# Mutating a minibinder against an NADP-binding domain protein

Target, a 6-phosphogluconate dehydrogenase NADP-binding domain-containing protein from a Pelagibacteraceae bacterium: MVNFDEGLIMRIGFIGLGNVGGKLASNLFNNNFDLTVFDKDNEVLNQFKNKGTKVASSIEQLVSNNDILITCLPSPEACNEVIESSKGIAAYIKENQIWMEMSTTDEDQLKNMLYL

Starting binder, 70 residues: MTKEEKYYYKILEAMIKEAKEQGLTVTIYHKGKVLRVKFDGEDGEEVIPASSNKEAVKLAAKLIVKLLKQ

Folding the sequences together gives this model.
């Protein structure tokens, strides 16, 4: 767990463990951040669990238990499902949280998320 | 840097190599406000004018904290 001299420790929830997102999440884990991960693909999720990374059972659990949310999703369709669905981030995110979206996703999809 | 700025700097620093290689944009959402950070060109120039990736990540961390205070 990353510990700063001023005692600031924040919990990070990471959604999207594909080729790119998996590398980003692994970098965070290997740098000892307080990391919980989620992906709907149980095979990749289990790979992270077996390496000792905390895993969430749902987007709701991940959002509710973390301070910083990071997403890295492979397509506009995946972004819509993870973010805009009735069980997505928009349904659970609170004003005291920050959400970092890491993508090459086009600007039009990101504009739709601005209404969150 | 403040305590919060150092924390966001470390998060971004841990991801910056892969983010730059993949051409990723970081979009930060807080209270309906949006900050976009793009790492492009040599050493993170373009959206945040900086002389190096370290400077770009440092400026991005400061902008994130400023966003949180609005």
């Amino acid at each position: 767990m990353v510990n700063f001299d001023e005692g600031l420790i924040m919990r990070i929830g990471f959604i999207g463990l594909g080729n790119v997102g998996g590398k980003l999440a692994s970098n965070l884990f290997n740098n000892n951040f307080d990391l919980t991960v989620f992906d709907k693909d149980n095979e990749v999720l289990n790979q992270f669990k077996n390496k000792g990374t905390k895993v969430a059972s749902s987007i709701e659990q991940l959002v509710s238990n973390n301070d910083i949310l990071i997403t890295c999703l492979p397509s506009p369709e995946a972004c819509n499902e993870v973010i805009e669905s009735s069980k997505g981030i928009a349904a659970y995110i609170k004003e005291n949280q920050i959400w970092m979206e890491m993508s090459t996703t086009d600007e039009d999809q990101l504009k739709n998320m601005l209404y969150l | 840097m403040t305590k919060e700025e150092k924390y966001y700097y470390k998060i971004l620093e841990a991801m910056i190599k892969e983010a730059k290689e993949q051409g990723l944009t970081v979009t930060i959402y807080h209270k309906g406000k949006v900050l976009r950070v793009k790492f492009d060109g040599e050493d993170g120039e373009e959206v945040i004018p900086a002389s190096s990736n370290k400077e770009a990540v440092k400026l991005a961390a400061k902008l994130i904290v400023k966003l949180l205070k609005q």

In the starting complex, the binder's first helix lay across a largely hydrophobic surface that included target Met10, Ile12, Leu24, Phe33 and Ile68. Its first strand paired with the target strand running from Ile98 to Ser103. All structures and outcomes here came from computation, with none measured by experiment. Each candidate was made from, and compared with, the best design so far, the incumbent.

1. With p.Thr25Glu, predicted affinity fell sharply. Binder Thr25, in the first strand, had shared a backbone hydrogen bond with target Ser103, and the candidate gave no reliable pose. Glutamate can make the same backbone bond, so the cause may have been its charge or the loss of a strand-favoring β-branched side chain.

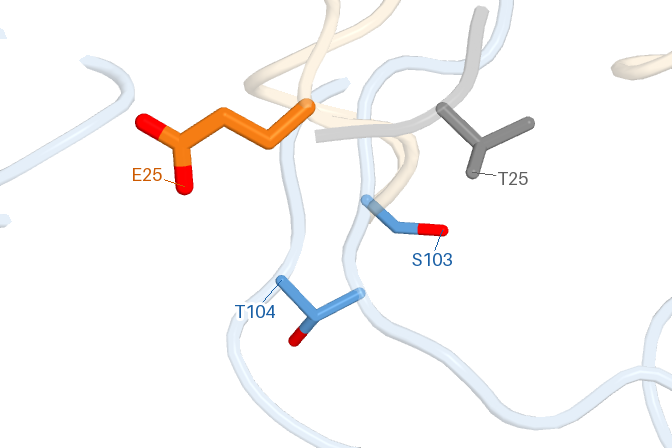
Binder p.Thr25Glu overlaid on the earlier pose near target Ser103 and Thr104, with the old side chain gray, the new one orange and target residues blue. Dashes in these pictures mark polar contacts in a single prediction; the text counts only contacts that most of the models share.

2. The candidate p.Glu4Asp ranked lower. Neither residue at this first-helix position touched the target consistently, but binder Tyr8 lost its packing on target Ile68, and binder Glu18 its salt bridge to target Lys23. Aspartate suits helices less well than glutamate, which could explain an indirect effect.

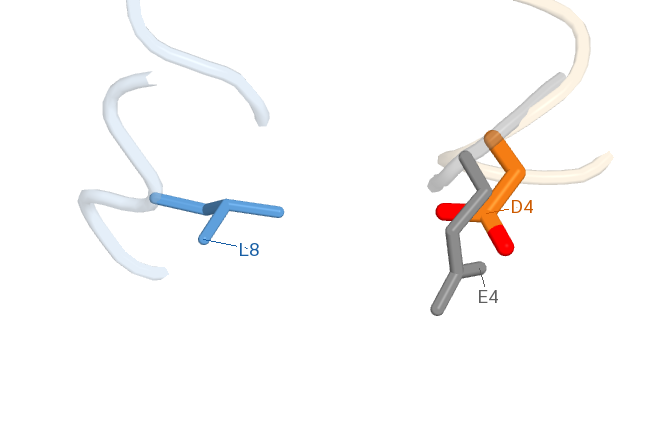
Binder p.Glu4Asp beside target Leu8.

3. Predicted binding was much weaker for p.Tyr8Phe/p.Tyr29Phe/p.Arg36Trp, which could not be placed with confidence. In the incumbent's first helix, Tyr8 had rested on target Ile68, Ile98 and Met100. Binder Tyr29, in the first strand, had lain against target Trp99, Met113 and Leu114, while binder Arg36, in the second, grazed target Leu110. The loss of the hydroxyls could not be separated from the added bulk of tryptophan.

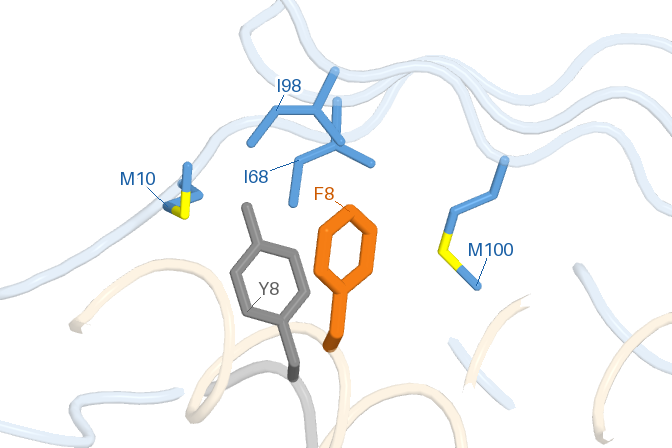
Binder p.Tyr8Phe with target Met10, Ile68, Ile98 and Met100.

4. With p.Val34Tyr, predicted affinity rose, and this candidate became the incumbent. Both valine and tyrosine at this second-strand position packed against target Leu114. The ring may have covered the leucine more fully, although it found no new partner.

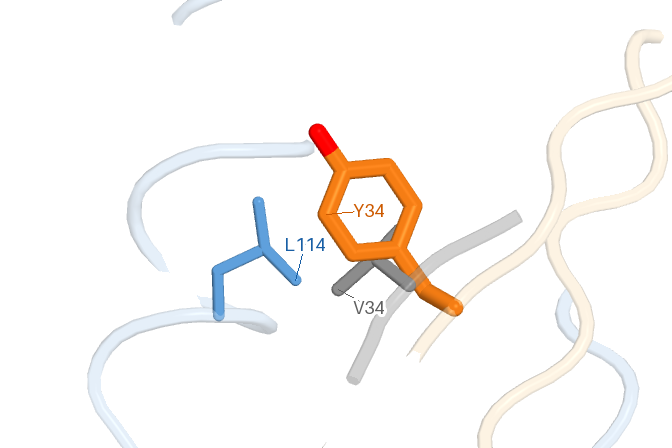
Binder p.Val34Tyr beside target Leu114.

5. The mutation p.Lys31Asn ranked far lower. Binder Lys31, in the loop after the first strand, had leaned on target Glu95, and no dependable pose emerged without it. A long, positive side chain plausibly suited that acidic neighbor better than a short, neutral one.

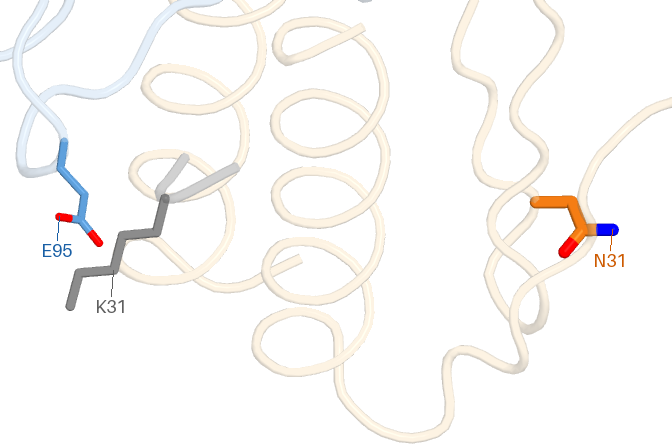
Binder p.Lys31Asn overlaid on the earlier pose near target Glu95.

6. For p.Glu18Asp/p.Ala19Ser/p.Val26Asn, predicted affinity decreased. In the binder's first helix, Asp18 no longer reached target Lys23 and Leu24, and Ser19 lost alanine's faint contact with target Leu24 and Met102. Binder Asn26, in the first strand, still met target Met102, but offered a polar amide to a greasy side chain. Any of these changes could have contributed.

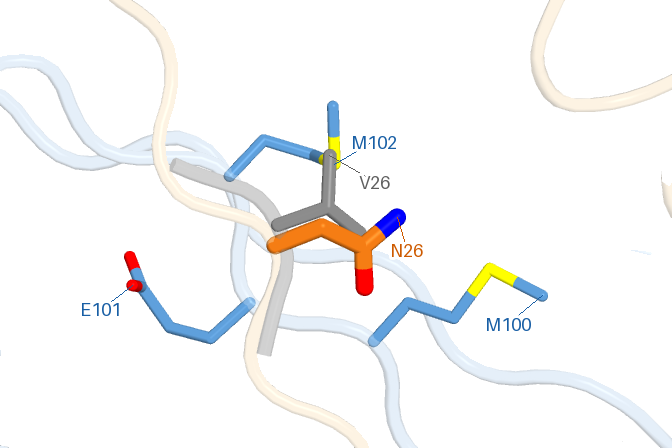
Binder p.Val26Asn with target Met100, Glu101 and Met102.

7. The candidate p.Glu4Met/p.Arg36Lys/p.Leu68Asn was predicted to bind more weakly. Binder Met4 gained packing on target Leu8, whereas binder Lys36 gave up arginine's contact with target Leu110 and only brushed Glu107. In the second helix, binder Asn68 put a polar group where leucine had met target Ile98. These costs apparently outweighed the gains, which included a salt bridge from binder Glu45 to target Lys111.

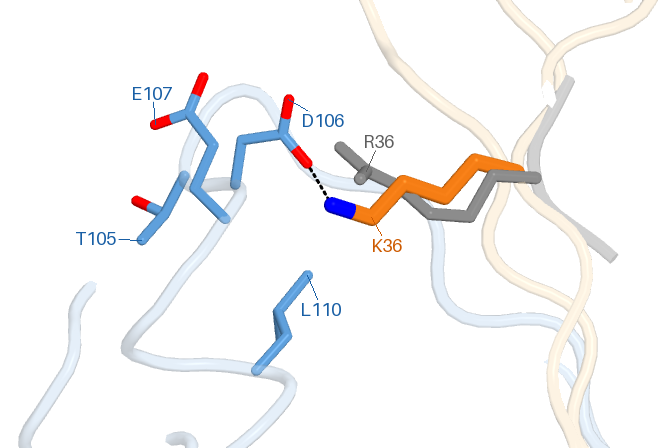
Binder p.Arg36Lys with target Thr105, Asp106, Glu107 and Leu110.

8. Predicted binding was stronger with p.Tyr7Phe, which joined Tyr34 in the new incumbent. This first-helix ring stayed against target Met10, Phe33 and Ile68, while losing contact with target Phe4 and the hydrogen bond to the Met10 backbone. Burying a hydroxyl means stripping away its water, and that bond may not have repaid the cost. Binder His30 also gained packing on target Ile98.

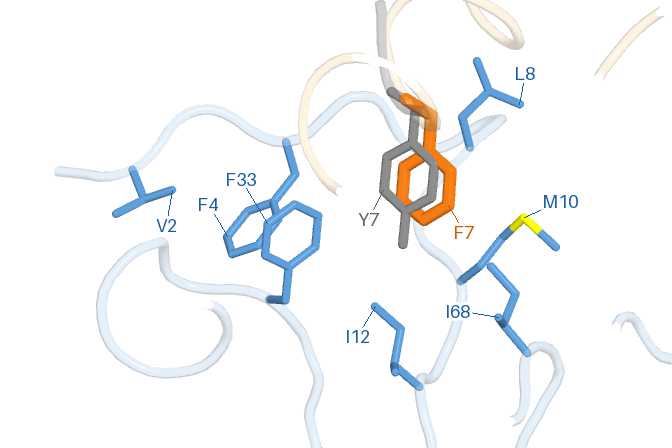
Binder p.Tyr7Phe among target Val2, Phe4, Leu8, Met10, Ile12, Phe33 and Ile68.

9. The combination p.Lys10Arg/p.Thr25Glu/p.Tyr29Lys ranked far lower and yielded no trustworthy pose. Binder Lys10, in the first helix, had only skimmed target Phe33, but binder Thr25 and Tyr29 had both paired with the target strand. Glu25 had already been costly alone, so this result said little about the other mutations.

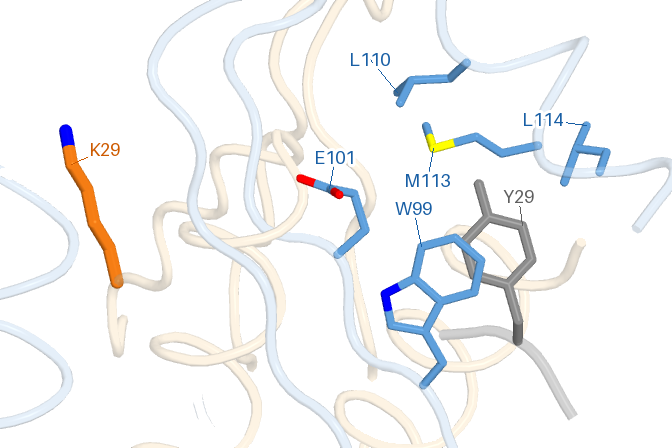
Binder p.Tyr29Lys overlaid on the earlier pose near target Trp99, Glu101, Leu110, Met113 and Leu114.

10. With p.Tyr29Lys alone, predicted affinity fell steeply, and the binder's placement was again uncertain. The tyrosine had packed on target Trp99, Met113 and Leu114, besides forming a backbone hydrogen bond with Trp99. In this sequence background, a flexible, charged chain seemed unable to replace the ring.

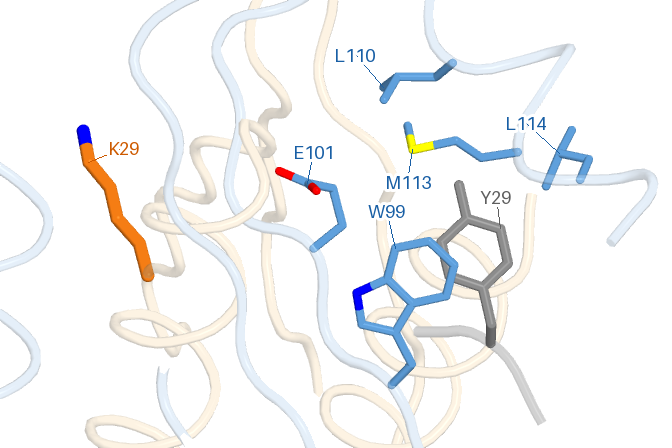
Binder p.Tyr29Lys, as a single mutation, overlaid on the earlier pose near target Trp99, Glu101, Leu110, Met113 and Leu114.

11. The candidate p.Glu4Asn/p.Leu12Ala/p.Tyr34Leu was predicted to bind far more weakly. Binder Asn4 remained peripheral, and Ala12, also in the first helix, lost leucine's light touch on target Met100. Binder Leu34 met target Lys111 and Leu116 instead of Leu114, and binder Ala14 lost its backbone hydrogen bond to target Asn27. These modest changes did not readily explain so large a drop.

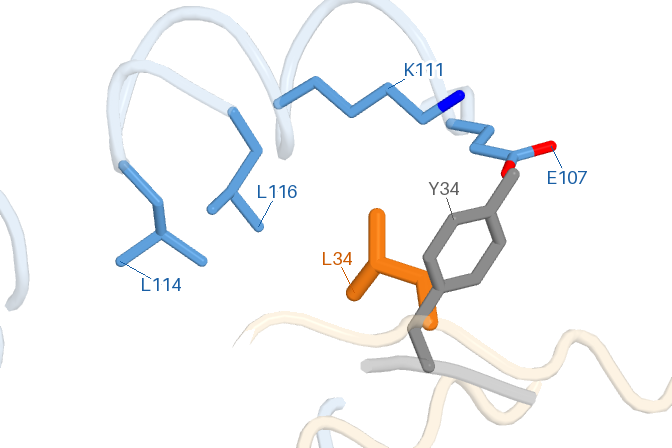
Binder p.Tyr34Leu with target Glu107, Lys111, Leu114 and Leu116.

12. Predicted affinity decreased greatly for p.Tyr29Met/p.Lys31Tyr/p.Ile64Thr, and no convincing pose was found. The binder had given up the ring against target Trp99, the positive charge near target Glu95, and a second-helix isoleucine that just reached target Met100. Positions 29 and 31 had each proved sensitive alone, so either might have been responsible.

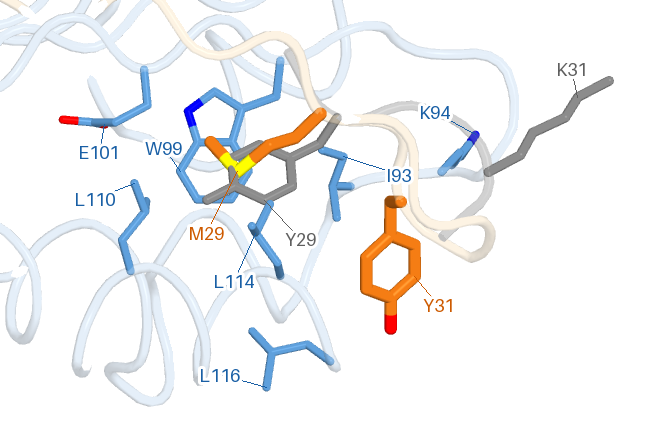
Binder p.Tyr29Met/p.Lys31Tyr with target Ile93, Lys94, Trp99, Glu101, Leu110, Leu114 and Leu116.

13. The candidate p.Val26Ile/p.Tyr29Lys/p.Tyr34Val ranked higher and became the incumbent, retaining Phe7. Binder Ile26 kept a β-branched, hydrophobic side chain on target Met102. Binder Lys29 preserved the backbone bond and packing with target Trp99 and added a salt bridge to target Glu101. The restored Val34 made no lasting contact, while binder Thr25 gained a hydrogen bond to target Thr105 and packing on Met113.

Because Lys29 alone had ranked far lower in the same background, its effect evidently depended on Ile26, Val34 or both. Isoleucine may have seated the strand better, or removing the nearby Tyr34 may have made room, but no candidate separated these possibilities.

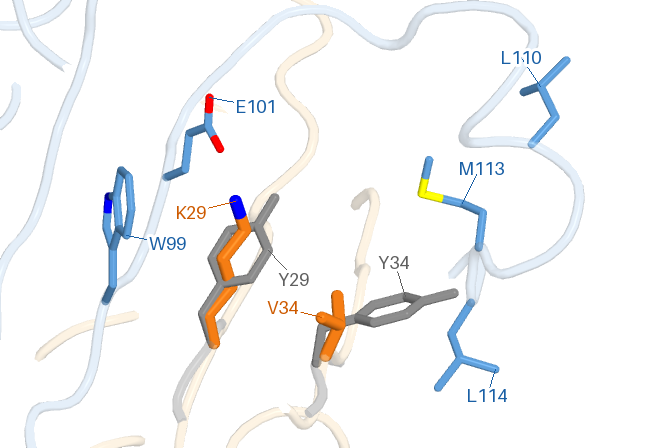
Binder p.Tyr29Lys/p.Tyr34Val with target Trp99, Glu101, Leu110, Met113 and Leu114.

14. For p.Met15Phe/p.Ile28Glu/p.Phe39Ile, predicted binding was much weaker, and the binder adopted a different pose. Its first-helix Phe15 kept methionine's partners, target Leu24 and Met102, and added Leu28. However, binder Glu28 in the first strand lost target Met100, and binder Ile39 in the second lost target Leu116. A charge facing hydrophobic Met100 was a plausible cause, though it was not tested alone.

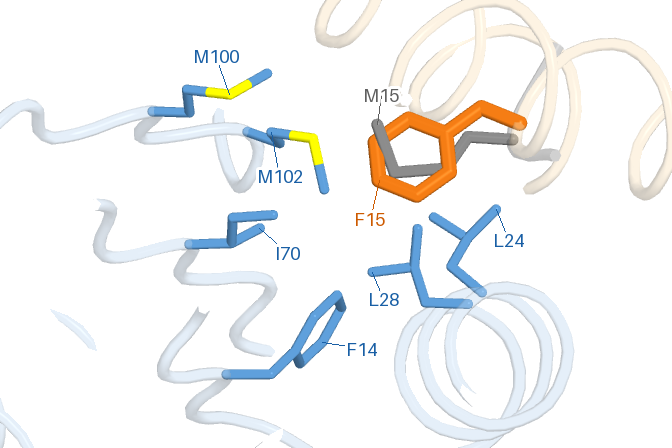
Binder p.Met15Phe among target Phe14, Leu24, Leu28, Ile70, Met100 and Met102.

15. With p.Phe7Met/p.Met15Ile/p.Ile28Phe, predicted affinity fell. Binder Met7 lost target Phe33 but reached Phe4 and Ile98, binder Ile15 added target Leu28, and binder Phe28 stayed on target Met100. Elsewhere, binder Tyr8 lost contact with target Ile68, and binder Ala14 with target Asn27. All the replacements were hydrophobic, which suggested that shape mattered too.

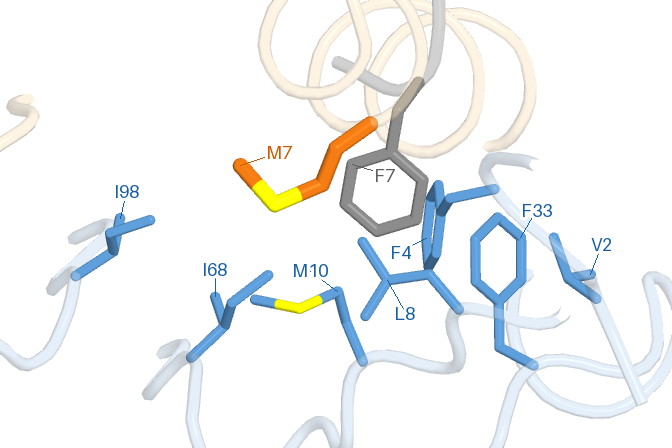
Binder p.Phe7Met among target Val2, Phe4, Leu8, Met10, Phe33, Ile68 and Ile98.

16. The mutation p.Leu24Asn ranked far lower. Binder Leu24, in the loop before the first strand, had packed on target Met102 and Ser103, whereas asparagine held no stable contact. The pose shifted, breaking the hydrogen bonds from binder Ala14 to target Asn27 and from binder Thr25 to target Thr105. The leucine had probably served as a hydrophobic anchor between helix and strand.

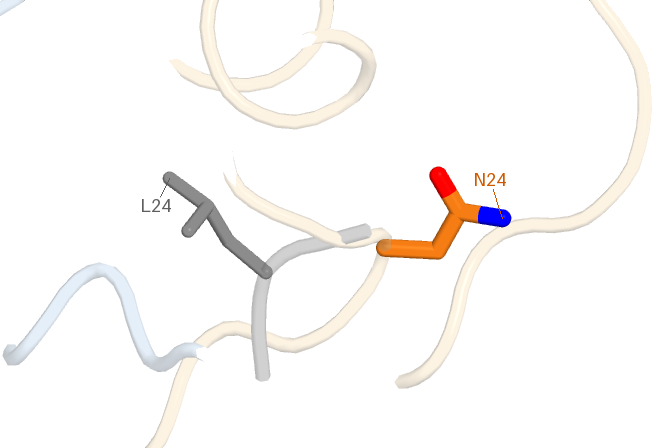
Binder p.Leu24Asn, with the earlier binder overlaid on the new pose and no target residue near enough to draw.

The best design was candidate 13, which differed from the start by p.Tyr7Phe/p.Val26Ile/p.Tyr29Lys. It ranked far higher than the starting binder, and its interface was predicted with confidence.

Final binder: MTKEEKFYYKILEAMIKEAKEQGLTITIKHKGKVLRVKFDGEDGEEVIPASSNKEAVKLAAKLIVKLLKQ

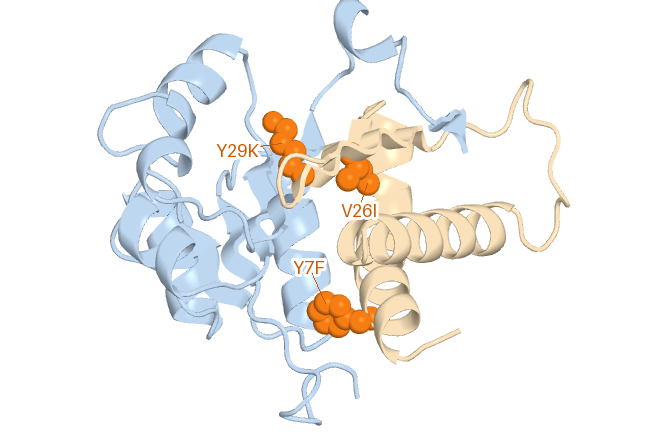
The final complex, with the target pale blue, the binder pale orange and side chains that differ from the start as orange spheres.

The predictions favored a binder that covered the target's hydrophobic surface and paired with its strands. In the first helix, phenylalanine was preferred to tyrosine at position 7, against target Met10, Phe33 and Ile68. Binder Ile11 covered target Ile12 and Phe33, Met15 met target Leu24 and Met102, and Glu18 was long enough to reach target Lys23.

Along the target strand, the favored arrangement placed hydrophobic binder Leu24 and Ile26 on Met102, and Ile28 on Met100, while binder residues 25, 27 and 29 supplied backbone hydrogen bonds. Threonine suited position 25, and lysine suited position 31 near target Glu95. Lysine at position 29 could pair with target Glu101, but was favored only in the design with Ile26 and Val34. In the final model, binder Arg36, Lys38 and Asp40 also made backbone bonds with the target stretch from Leu114 to Leu116.

The predictions argued against aspartate at binder position 4, asparagine at 24 or 31, and glutamate at 25. Less certainly, because the evidence came from combined mutations, they also disfavored polar side chains at 26, 28 and 68, which faced the target's methionines and Ile98.